# Mutations in an antibody Fv directed at a DNA-binding protein

The target is a DNA-binding protein, or possibly one domain of it, with the sequence: MNKNDANMKKWMEENIIRGMDAHKITGQSRTAFVSSCNRGIIKPFVTLNLNSESTKPTHLYLKRDLLAYKDHLEQKKKK

The starting binder is an antibody Fv, with the sequences: VH: EVQLVQSGAEVKKPGESLKISCKGSGYDFTYYSIGWVRQMPGKGLEWMGIIDPFNSSIRYSPSFQGQVTISADKSISTAYLQWSSLKASDTAMYYCARITRYNGLMDFWGQGTLVTVSS VL: DIQMTQSPSSLSASVGDRVTITCRASQSIKRDLNWYQQKPGKAPKLLIYAADNLESGVPSRFSGSGSGTDFTLTISSLQPEDFATYYCQQADSYPLTFGQGTKVEVK

In silico complex, binder last:
């Protein structure tokens, strides 16, 4: 494995969150997180949809975007 | 506790350079982007561009591409807007705003920097 | 670029009035529409995000609705502090764009 590929793998392992796990980072229930997505409040970082006419797209989230949303939710609770 | 504090008002002549600043505090500066918004006297709001301080990624509104430079220094939680050669038509109020990357929301705004360019 | 058109550009109202401001996008922006309030000499303040979500600390007399291309900001009973200029802003795609503003004035 060359050094560039290893660095990219490490970055992805630390920064990319699957859609099914994203709610764990925001501190929401899975249902609340899905509602946030459907209402347009939070958007995926990458959507993978190759040859997917018959399958659901795969959404990947950036961990720091999810943490930013968690911070926003916590600021709302203070008010 | 979240604050964006902008540098003070500027009075300049055409042809002069200028760099104004926006310092963020009370949050992790790299979790959010910073946008710049112009408001000409008596006019509405115009989005100028955005910088992601995490990776220095910049996007300009087409109307401002090549007209201004947006930058940031994340080590001091500060974003910048600069002109190499001011015009009288650059006279305006300039706001910075914190932008949530995930939905383009400007949830906190700086107090504004008034730039006056006159001969 | 997505053009945002607000209507009306200004209106006169009395305290207690129900005020309605509309915003139309030149193409669908789904629910990605934010509303801001700006008072003279002050920075804009976020009121509503993602069409109908009330920002923390904003009075419940403010509400938003709409999706697609047509959006509405409503003030159910206008208060003296609500005389201001209101802006919509789309967040569906770059460049981010604002409506031209609606000035709410005392009658």
């Amino acid at each position: 494995m060359n050094k560039n590929d290893a660095n990219m793998k490490k970055w992805m392992e630390e920064n990319i969150i699957r859609g099914m796990d994203a709610h764990k980072i925001t501190g929401q229930s899975r249902t609340a997180f899905v509602s946030s997505c459907n209402r347009g409040i939070i958007k995926p970082f990458v959507t993978l949809n190759l040859n997917s006419e018959s399958t659901k797209p795969t959404h990947l989230y950036l961990k720091r975007d999810l943490l930013a949303y968690k911070d926003h939710l916590e600021q709302k609770k203070k008010k | 506790e979240v604050q964006l504090v902008q540098s003070g008002a500027e009075v300049k002549k055409p042809g002069e350079s200028l760099k104004i600043s926006c310092k963020g505090s009370g949050y992790d500066f790299t979790y959010y982007s910073i946008g710049w918004v112009r408001q000409m006297p008596g006019k509405g709001l115009e989005w100028m561009g955005i910088i992601d301080p995490f990776n220095s990624s910049i996007r300009y509104s087409p109307s401002f591409q090549g007209q201004v430079t947006i930058s940031a220094d994340k080590s001091i939680s500060t974003a910048y807007l600069q002109w190499s050669s001011l015009k009288a038509s650059d006279t305006a109020m300039y706001y910075c705003a914190r932008i949530t990357r995930y939905n383009g929301l400007m949830d906190f705004w700086g107090q504004g920097t008034l730039v006056t360019v006159s001969s | 670029d997505i053009q945002m058109t607000q209507s009306p550009s200004s209106l006169s109202a009395s305290v207690g009035d129900r005020v309605t401001i509309t915003c139309r996008a030149s193409q669908s922006i789904k629910r990605d529409l934010n509303w801001y309030q700006q008072k003279p000499g002050k920075a804009p303040k976020l009121l509503i995000y993602a069409a109908d979500n009330l920002e923390s600390g904003v009075p419940s007399r403010f509400s938003g609705s709409g999706s697609g291309t047509d959006f509405t900001l409503t003030i159910s009973s206008l208060q003296p502090e609500d005389f201001a200029t209101y802006y919509c802003q789309q967040a569906d795609s770059y460049p981010l764009t604002f409506g031209q503003g609606t000035k709410v004035e005392v009658k």

The site combines a target loop, running from Gly40 to Lys43 just after Arg39, with a helical surface extending from Arg64 to Lys76. Binder residues are labelled HC (heavy chain) or LC (light chain) and numbered sequentially along each chain; unlabelled residues belong to the target. All structures here are computed models, and the binding outcomes are predicted from them rather than measured.

## HC asparagine 55 to tryptophan

Applied to the starting design, HC asparagine 55 to tryptophan is predicted to be detrimental to binding. The mutation puts a bulky aromatic ring in CDR-H2, but neither design can be placed reliably on the target, so contacts cannot explain the loss. The starting design remains the current lead.

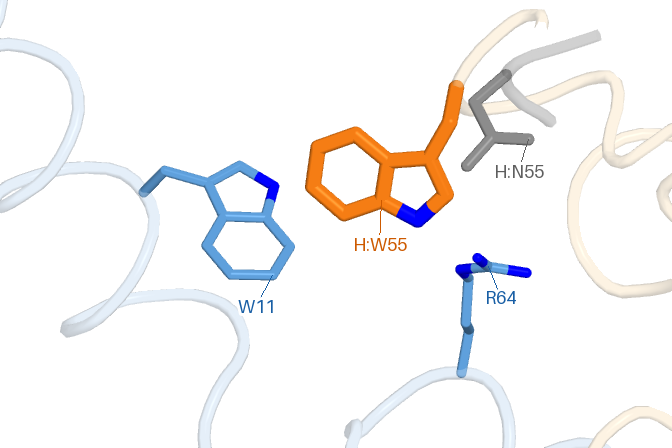
HC asparagine 55 to tryptophan, with the old side chain in gray, the new one in orange, and target Trp11 and Arg64 in blue. Only one of the repeated predictions is pictured each time, with dashes for its possible hydrogen bonds; the text goes by what most predictions agree on, which may be fewer bonds.

## HC tyrosine 102 to phenylalanine

HC tyrosine 102 to phenylalanine, in CDR-H3, leaves the modelled hold on the target far tighter. A defined pose now emerges, with the ring lying against Ile42, Ala68, Tyr69 and His72 and the backbone hydrogen-bonded to that of Lys43. Only a hydroxyl has been removed, which suggests that this largely nonpolar patch accommodates it poorly. The variant becomes the current lead.

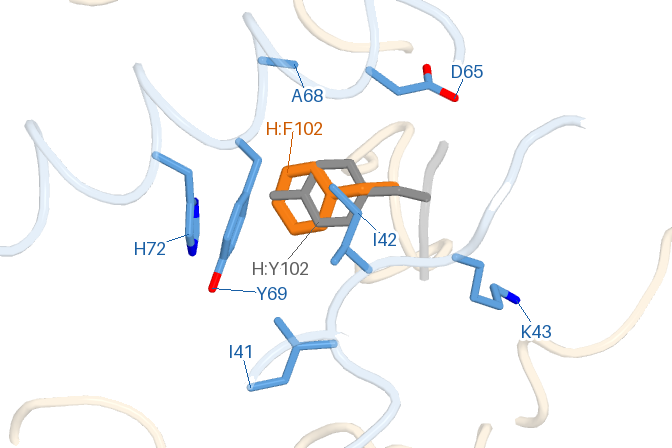
HC tyrosine 102 to phenylalanine, shown with target Ile42, Lys43, Ala68, Tyr69 and His72.

## HC phenylalanine 102 to asparagine

The HC phenylalanine 102 to asparagine variant is predicted to lose a great deal of affinity, and is discarded. Where the ring bridged the target's loop and helix, the model no longer settles on a pose. A small polar amide probably cannot replace that hydrophobic surface.

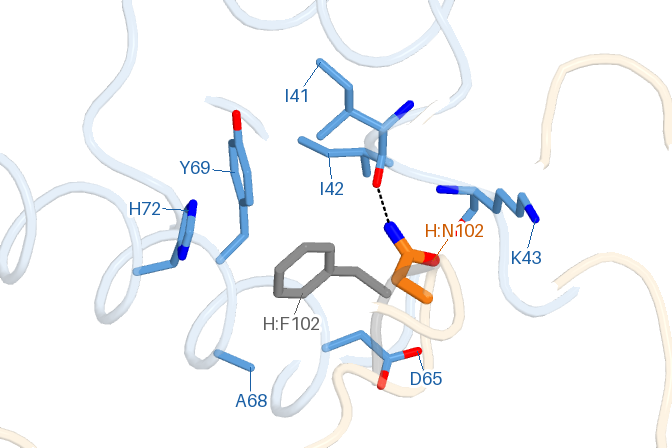
HC phenylalanine 102 to asparagine, among target Ile42, Ala68, Tyr69 and His72.

## HC asparagine 55 to tyrosine

The computed consequence of HC asparagine 55 to tyrosine is weakened binding. The asparagine only grazes Arg64, whereas the tyrosine rests against it. Elsewhere, LC Tyr49 gains a hydrogen bond to Lys76 while LC Glu55 loses its salt bridge to that residue, an exchange that may outweigh the added packing. The current lead stands.

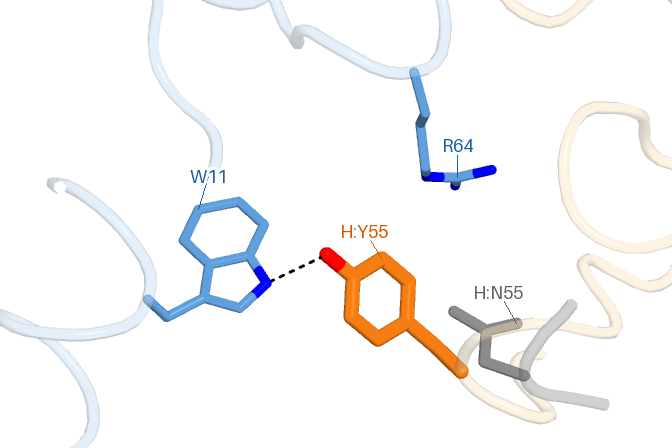
HC asparagine 55 to tyrosine, shown with target Trp11 and Arg64.

## HC arginine 101 to threonine

In the current lead, HC arginine 101 to threonine is predicted to impair binding. This CDR-H3 arginine lies against Arg64, despite their like charges, and forms a salt bridge with Asp65. Threonine removes the repulsion but offers just a hydrogen bond to Asp65, while LC Tyr49 gains one to Lys76. The lost ion pair and packing apparently matter more in this setting, and the arginine stays.

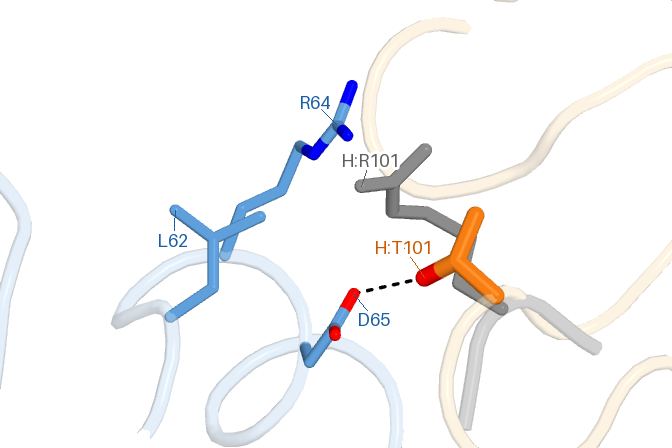
HC arginine 101 to threonine, beside target Leu62, Arg64 and Asp65.

## HC phenylalanine 54 to aspartate with LC arginine 31 to lysine

Together, HC phenylalanine 54 to aspartate and LC arginine 31 to lysine leave the predicted hold far looser. In the current lead, HC Phe54 in CDR-H2 leans on Arg64, and LC Arg31 in CDR-L1 hydrogen-bonds to the backbone of Arg39. The variant has no dependable pose. Removing the ring, shortening the basic side chain, or both could be responsible, and neither mutation is kept.

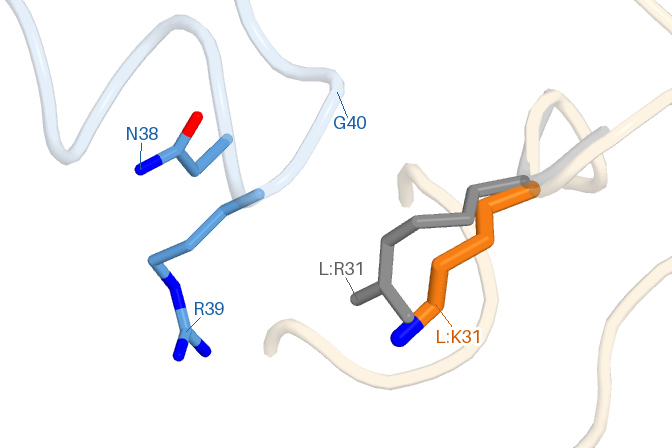
LC arginine 31 to lysine, with the variant laid onto the earlier design's pose beside target Asn38, Arg39 and Gly40.

## LC asparagine 53 to histidine

The LC asparagine 53 to histidine variant suffers a large drop in computed affinity and is set aside. The CDR-L2 asparagine hydrogen-bonds to Arg39 and contacts Ile41; with histidine, the binder's placement becomes uncertain. The larger imidazole may be unable to reproduce the amide's geometry.

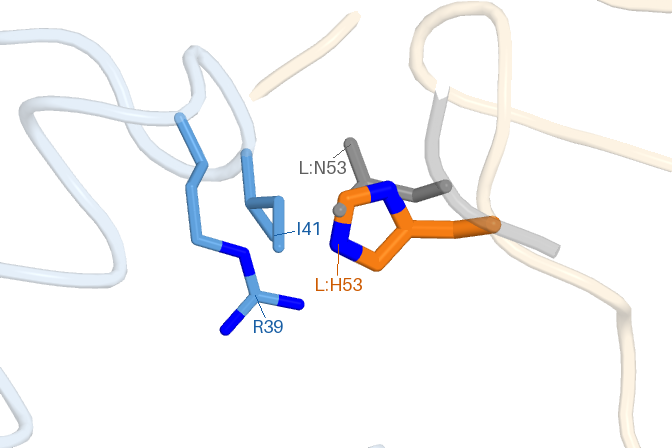
LC asparagine 53 to histidine, next to target Arg39 and Ile41.

## HC glycine 104 to glutamine

The expected result of HC glycine 104 to glutamine is strengthened binding. Glycine at this CDR-H3 position makes no consistent contact, whereas glutamine hydrogen-bonds to Lys43. Its amide plausibly supplies an acceptor that reaches the lysine. This variant takes over as the current lead.

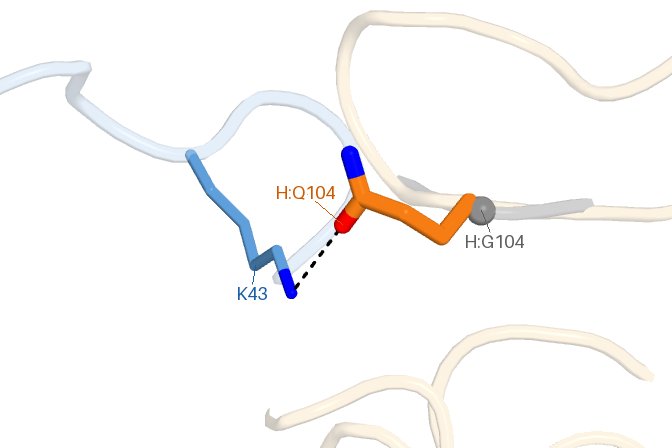
HC glycine 104 to glutamine, alongside target Lys43.

## HC asparagine 55 to tyrosine with HC arginine 101 to threonine

Applied together, HC asparagine 55 to tyrosine and HC arginine 101 to threonine are predicted to benefit binding. HC Tyr55 packs against Leu62 and Arg64, where asparagine only brushed the latter. HC Thr101 stays against Arg64 without the like charge, and exchanges the Asp65 salt bridge for a hydrogen bond. HC Tyr31 also gains contact with Leu67, while HC Phe102 loses Ile42.

Each mutation was unfavorable alone, but those variants lacked HC Gln104, so the reversal could reflect cooperation around Arg64, the changed background, or both. The pair is carried forward in the current lead.

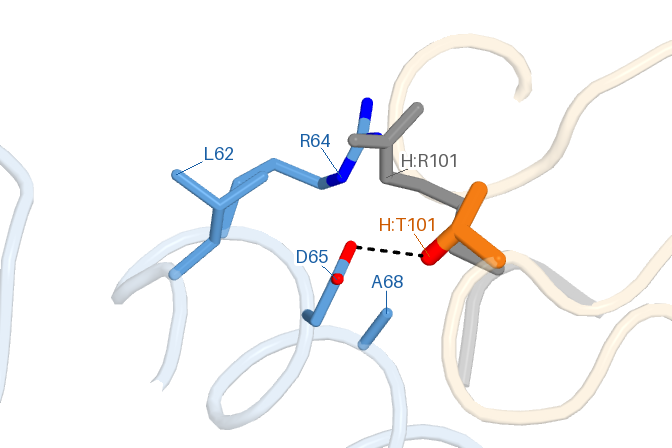
HC arginine 101 to threonine, shown with target Leu62, Arg64, Asp65 and Ala68.

## LC aspartate 32 to glutamate

LC aspartate 32 to glutamate leaves the modelled hold about as it was. Either acid at this CDR-L1 position lies against Lys43 and forms a salt bridge with it, suggesting that charge matters more than length. HC Tyr55 picks up Trp11 as LC Arg31 loses contact with Gly40. The current lead keeps its aspartate.

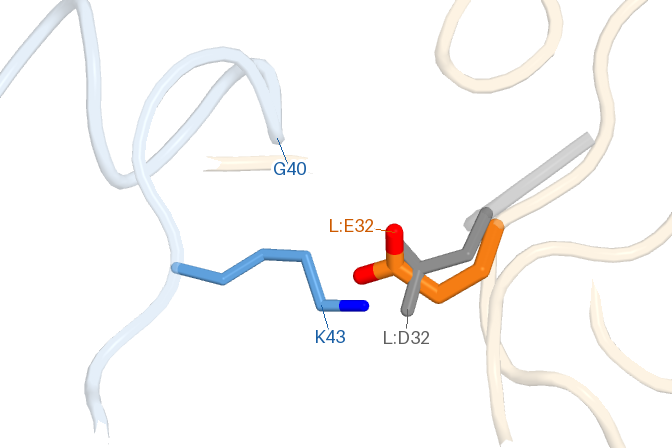
LC aspartate 32 to glutamate, near target Gly40 and Lys43.

## HC phenylalanine 102 to serine

The HC phenylalanine 102 to serine variant loses much of its predicted affinity and is dropped. Serine still hydrogen-bonds to the Lys43 backbone, but contacts Asp65 in place of Ala68, Tyr69 and His72. HC Tyr32 loses its hydrogen bonds to His72 and Gln75, and HC Tyr31 parts from Asp71. Removing the ring seems to unsettle the helical side of the interface, despite new packing by HC Tyr32 on Ala68 and LC Asn53 on Ile41.

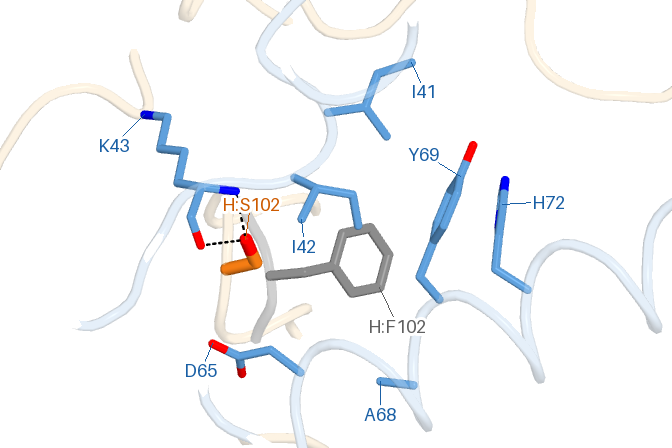
HC phenylalanine 102 to serine, with target Lys43, Asp65, Ala68, Tyr69 and His72.

## HC tyrosine 31 to aspartate

The predicted consequence of HC tyrosine 31 to aspartate is greatly weakened binding. This CDR-H1 tyrosine covers Leu67, Ala68 and Asp71, and with aspartate no reliable pose is found. The mutation both removes a broad packing surface and would bring a negative charge near Asp71, either of which could contribute. The current lead is unchanged.

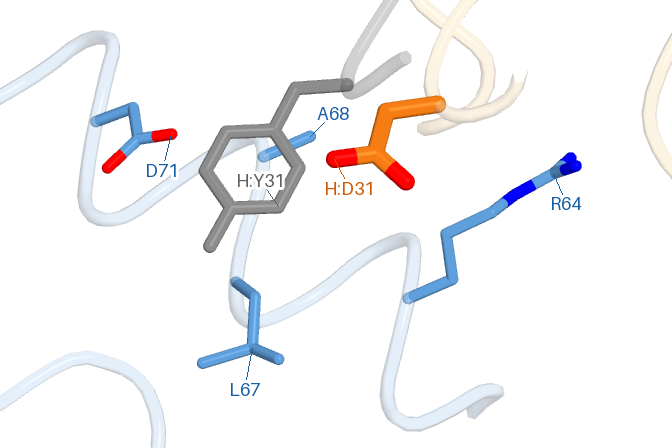
HC tyrosine 31 to aspartate, beside target Arg64, Leu67, Ala68 and Asp71.

## HC phenylalanine 102 to tyrosine

Applied to the current lead, the reversion of HC phenylalanine 102 to tyrosine is predicted to be detrimental. Tyrosine preserves the backbone bond to Lys43 and the packing on Ala68 and Tyr69, but loses His72. Hydrogen bonds from HC Tyr32 to His72 and Gln75, and from HC Arg98 to Gln75, also disappear, although HC Tyr55 reaches Trp11 and HC Thr101 bonds to Arg64. The hydroxyl again appears to fit poorly, even though this background retains a pose. Phenylalanine stays.

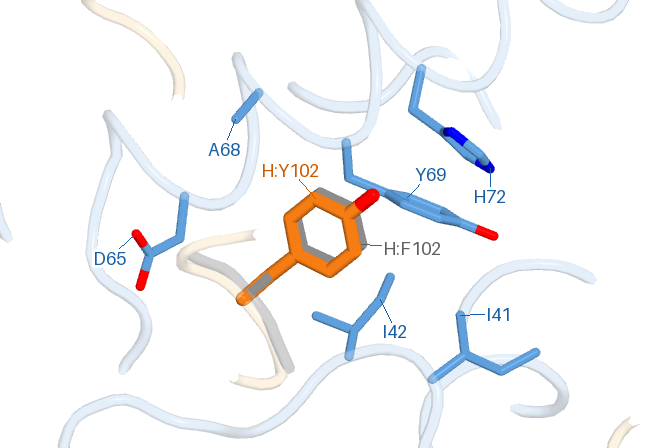
HC phenylalanine 102 to tyrosine, among target Ile42, Ala68, Tyr69 and His72.

## HC tyrosine 31 to histidine

HC tyrosine 31 to histidine leaves the computed hold looser than that of the current lead. Histidine loses Leu67 and only skims Ala68 and Asp71, while HC Phe102 and LC Asn53 gain contact with Ile42 and Ile41, respectively. The smaller, more polar ring probably covers this stretch of helix less well, and it is not adopted.

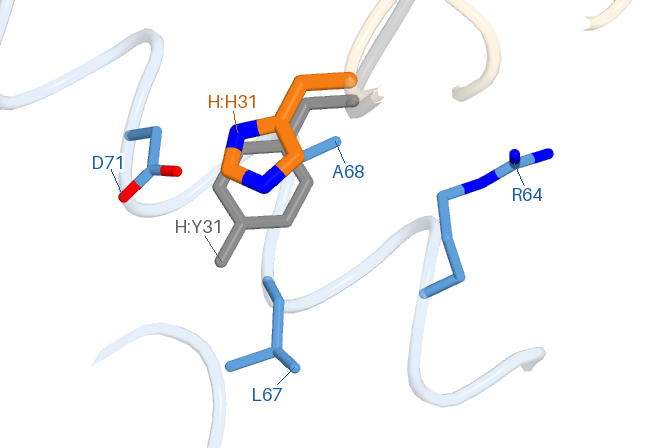
HC tyrosine 31 to histidine, shown with target Leu67, Ala68 and Asp71.

## HC tyrosine 32 to valine

The HC tyrosine 32 to valine variant is expected to lose affinity sharply. The CDR-H1 tyrosine hydrogen-bonds to His72 and Gln75, whereas valine, short and nonpolar, makes only glancing contact with Arg64 and Ala68. HC Tyr31 loses Ala68, and HC Tyr55 loses Leu62 and Arg64. New contacts, including a salt bridge between HC Arg98 and Asp71, suggest that the interface shifts without making up the loss. The tyrosine is retained.

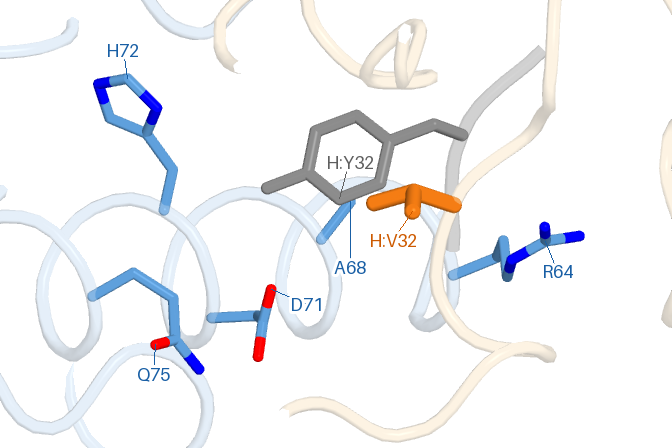
HC tyrosine 32 to valine, with target Arg64, Ala68, Asp71, His72 and Gln75.

## LC alanine 91 to glycine

The modelled result of LC alanine 91 to glycine is essentially preserved binding. This CDR-L3 residue hydrogen-bonds to Lys43 through its backbone in both designs, which probably makes the methyl group dispensable. LC Asn53 gains contact with Ile41, and LC Arg31 loses Gly40. With no clear gain, the current lead stands.

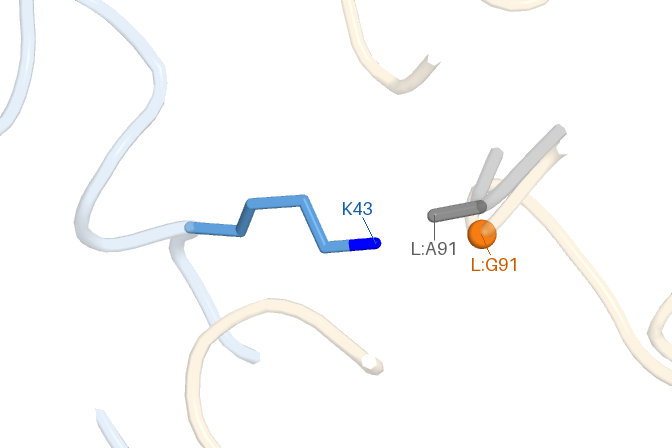
LC alanine 91 to glycine, next to target Lys43.

## HC tyrosine 31 to leucine with HC asparagine 103 to isoleucine

In combination, HC tyrosine 31 to leucine and HC asparagine 103 to isoleucine are predicted to be highly detrimental to binding. HC Leu31 keeps Leu67 and Asp71 but trades Ala68 for Arg64. In CDR-H3, HC Ile103 still touches Ile41 but lacks the asparagine's hydrogen bond to that backbone and its packing on Lys43. HC Gln104 loses its bond to Lys43, HC Tyr32 turns from His72 and Gln75 to Asp71, and the HC Thr30 backbone bonds to Arg64. Both loop and helix contacts change, so the loss cannot be assigned to either mutation, and neither is kept.

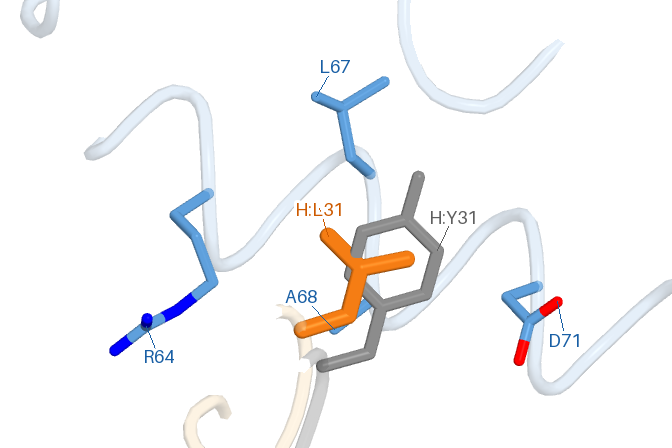
HC tyrosine 31 to leucine, beside target Arg64, Leu67, Ala68 and Asp71.

## The resulting design

The best design overall carries HC asparagine 55 to tyrosine, HC arginine 101 to threonine, HC tyrosine 102 to phenylalanine and HC glycine 104 to glutamine. It is predicted to bind far better than the starting design, with moderate confidence in the modelled interface.

Its sequences are: VH: EVQLVQSGAEVKKPGESLKISCKGSGYDFTYYSIGWVRQMPGKGLEWMGIIDPFYSSIRYSPSFQGQVTISADKSISTAYLQWSSLKASDTAMYYCARITTFNQLMDFWGQGTLVTVSS VL: DIQMTQSPSSLSASVGDRVTITCRASQSIKRDLNWYQQKPGKAPKLLIYAADNLESGVPSRFSGSGSGTDFTLTISSLQPEDFATYYCQQADSYPLTFGQGTKVEVK

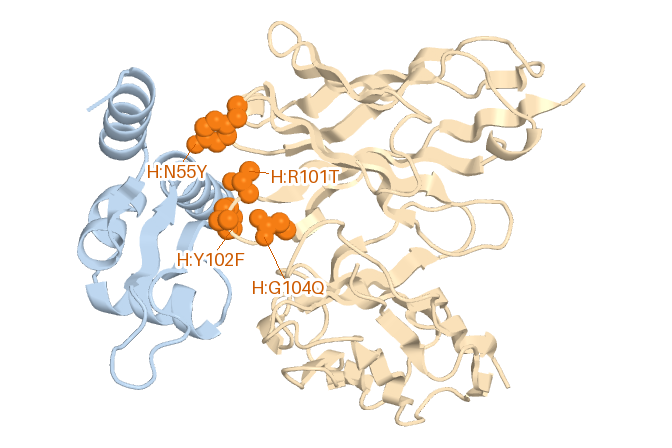
The whole final complex, with the target in pale blue, the binder in pale orange and the side chains that differ from the start as orange spheres.

## What the target asks of a binder

Along the helix, the predictions favor aromatic side chains. Phenylalanine at HC 102, against Ala68, Tyr69 and His72, outperforms tyrosine and greatly outperforms small polar residues. Tyrosine is preferred at HC 31 for packing and at HC 32 for hydrogen bonds to His72 and Gln75. Around Arg64, the models favor HC Tyr55 with an uncharged HC Thr101, a benefit seen only for the pair and in the presence of HC Gln104.

Along the loop, they favor well-placed polar groups: glutamine at HC 104 and either acid at LC 32 for Lys43, and asparagine at LC 53 for Arg39. LC 91 acts through its backbone and tolerates glycine. HC Phe54, HC Asn103 and LC Arg31 are prudent to keep, although each was changed only alongside another mutation.

The predictions argue against shrinking the aromatic residues on the helix, adding a hydroxyl to the HC 102 ring, placing an acid at HC 31 near Asp71, or substituting histidine for the LC 53 amide.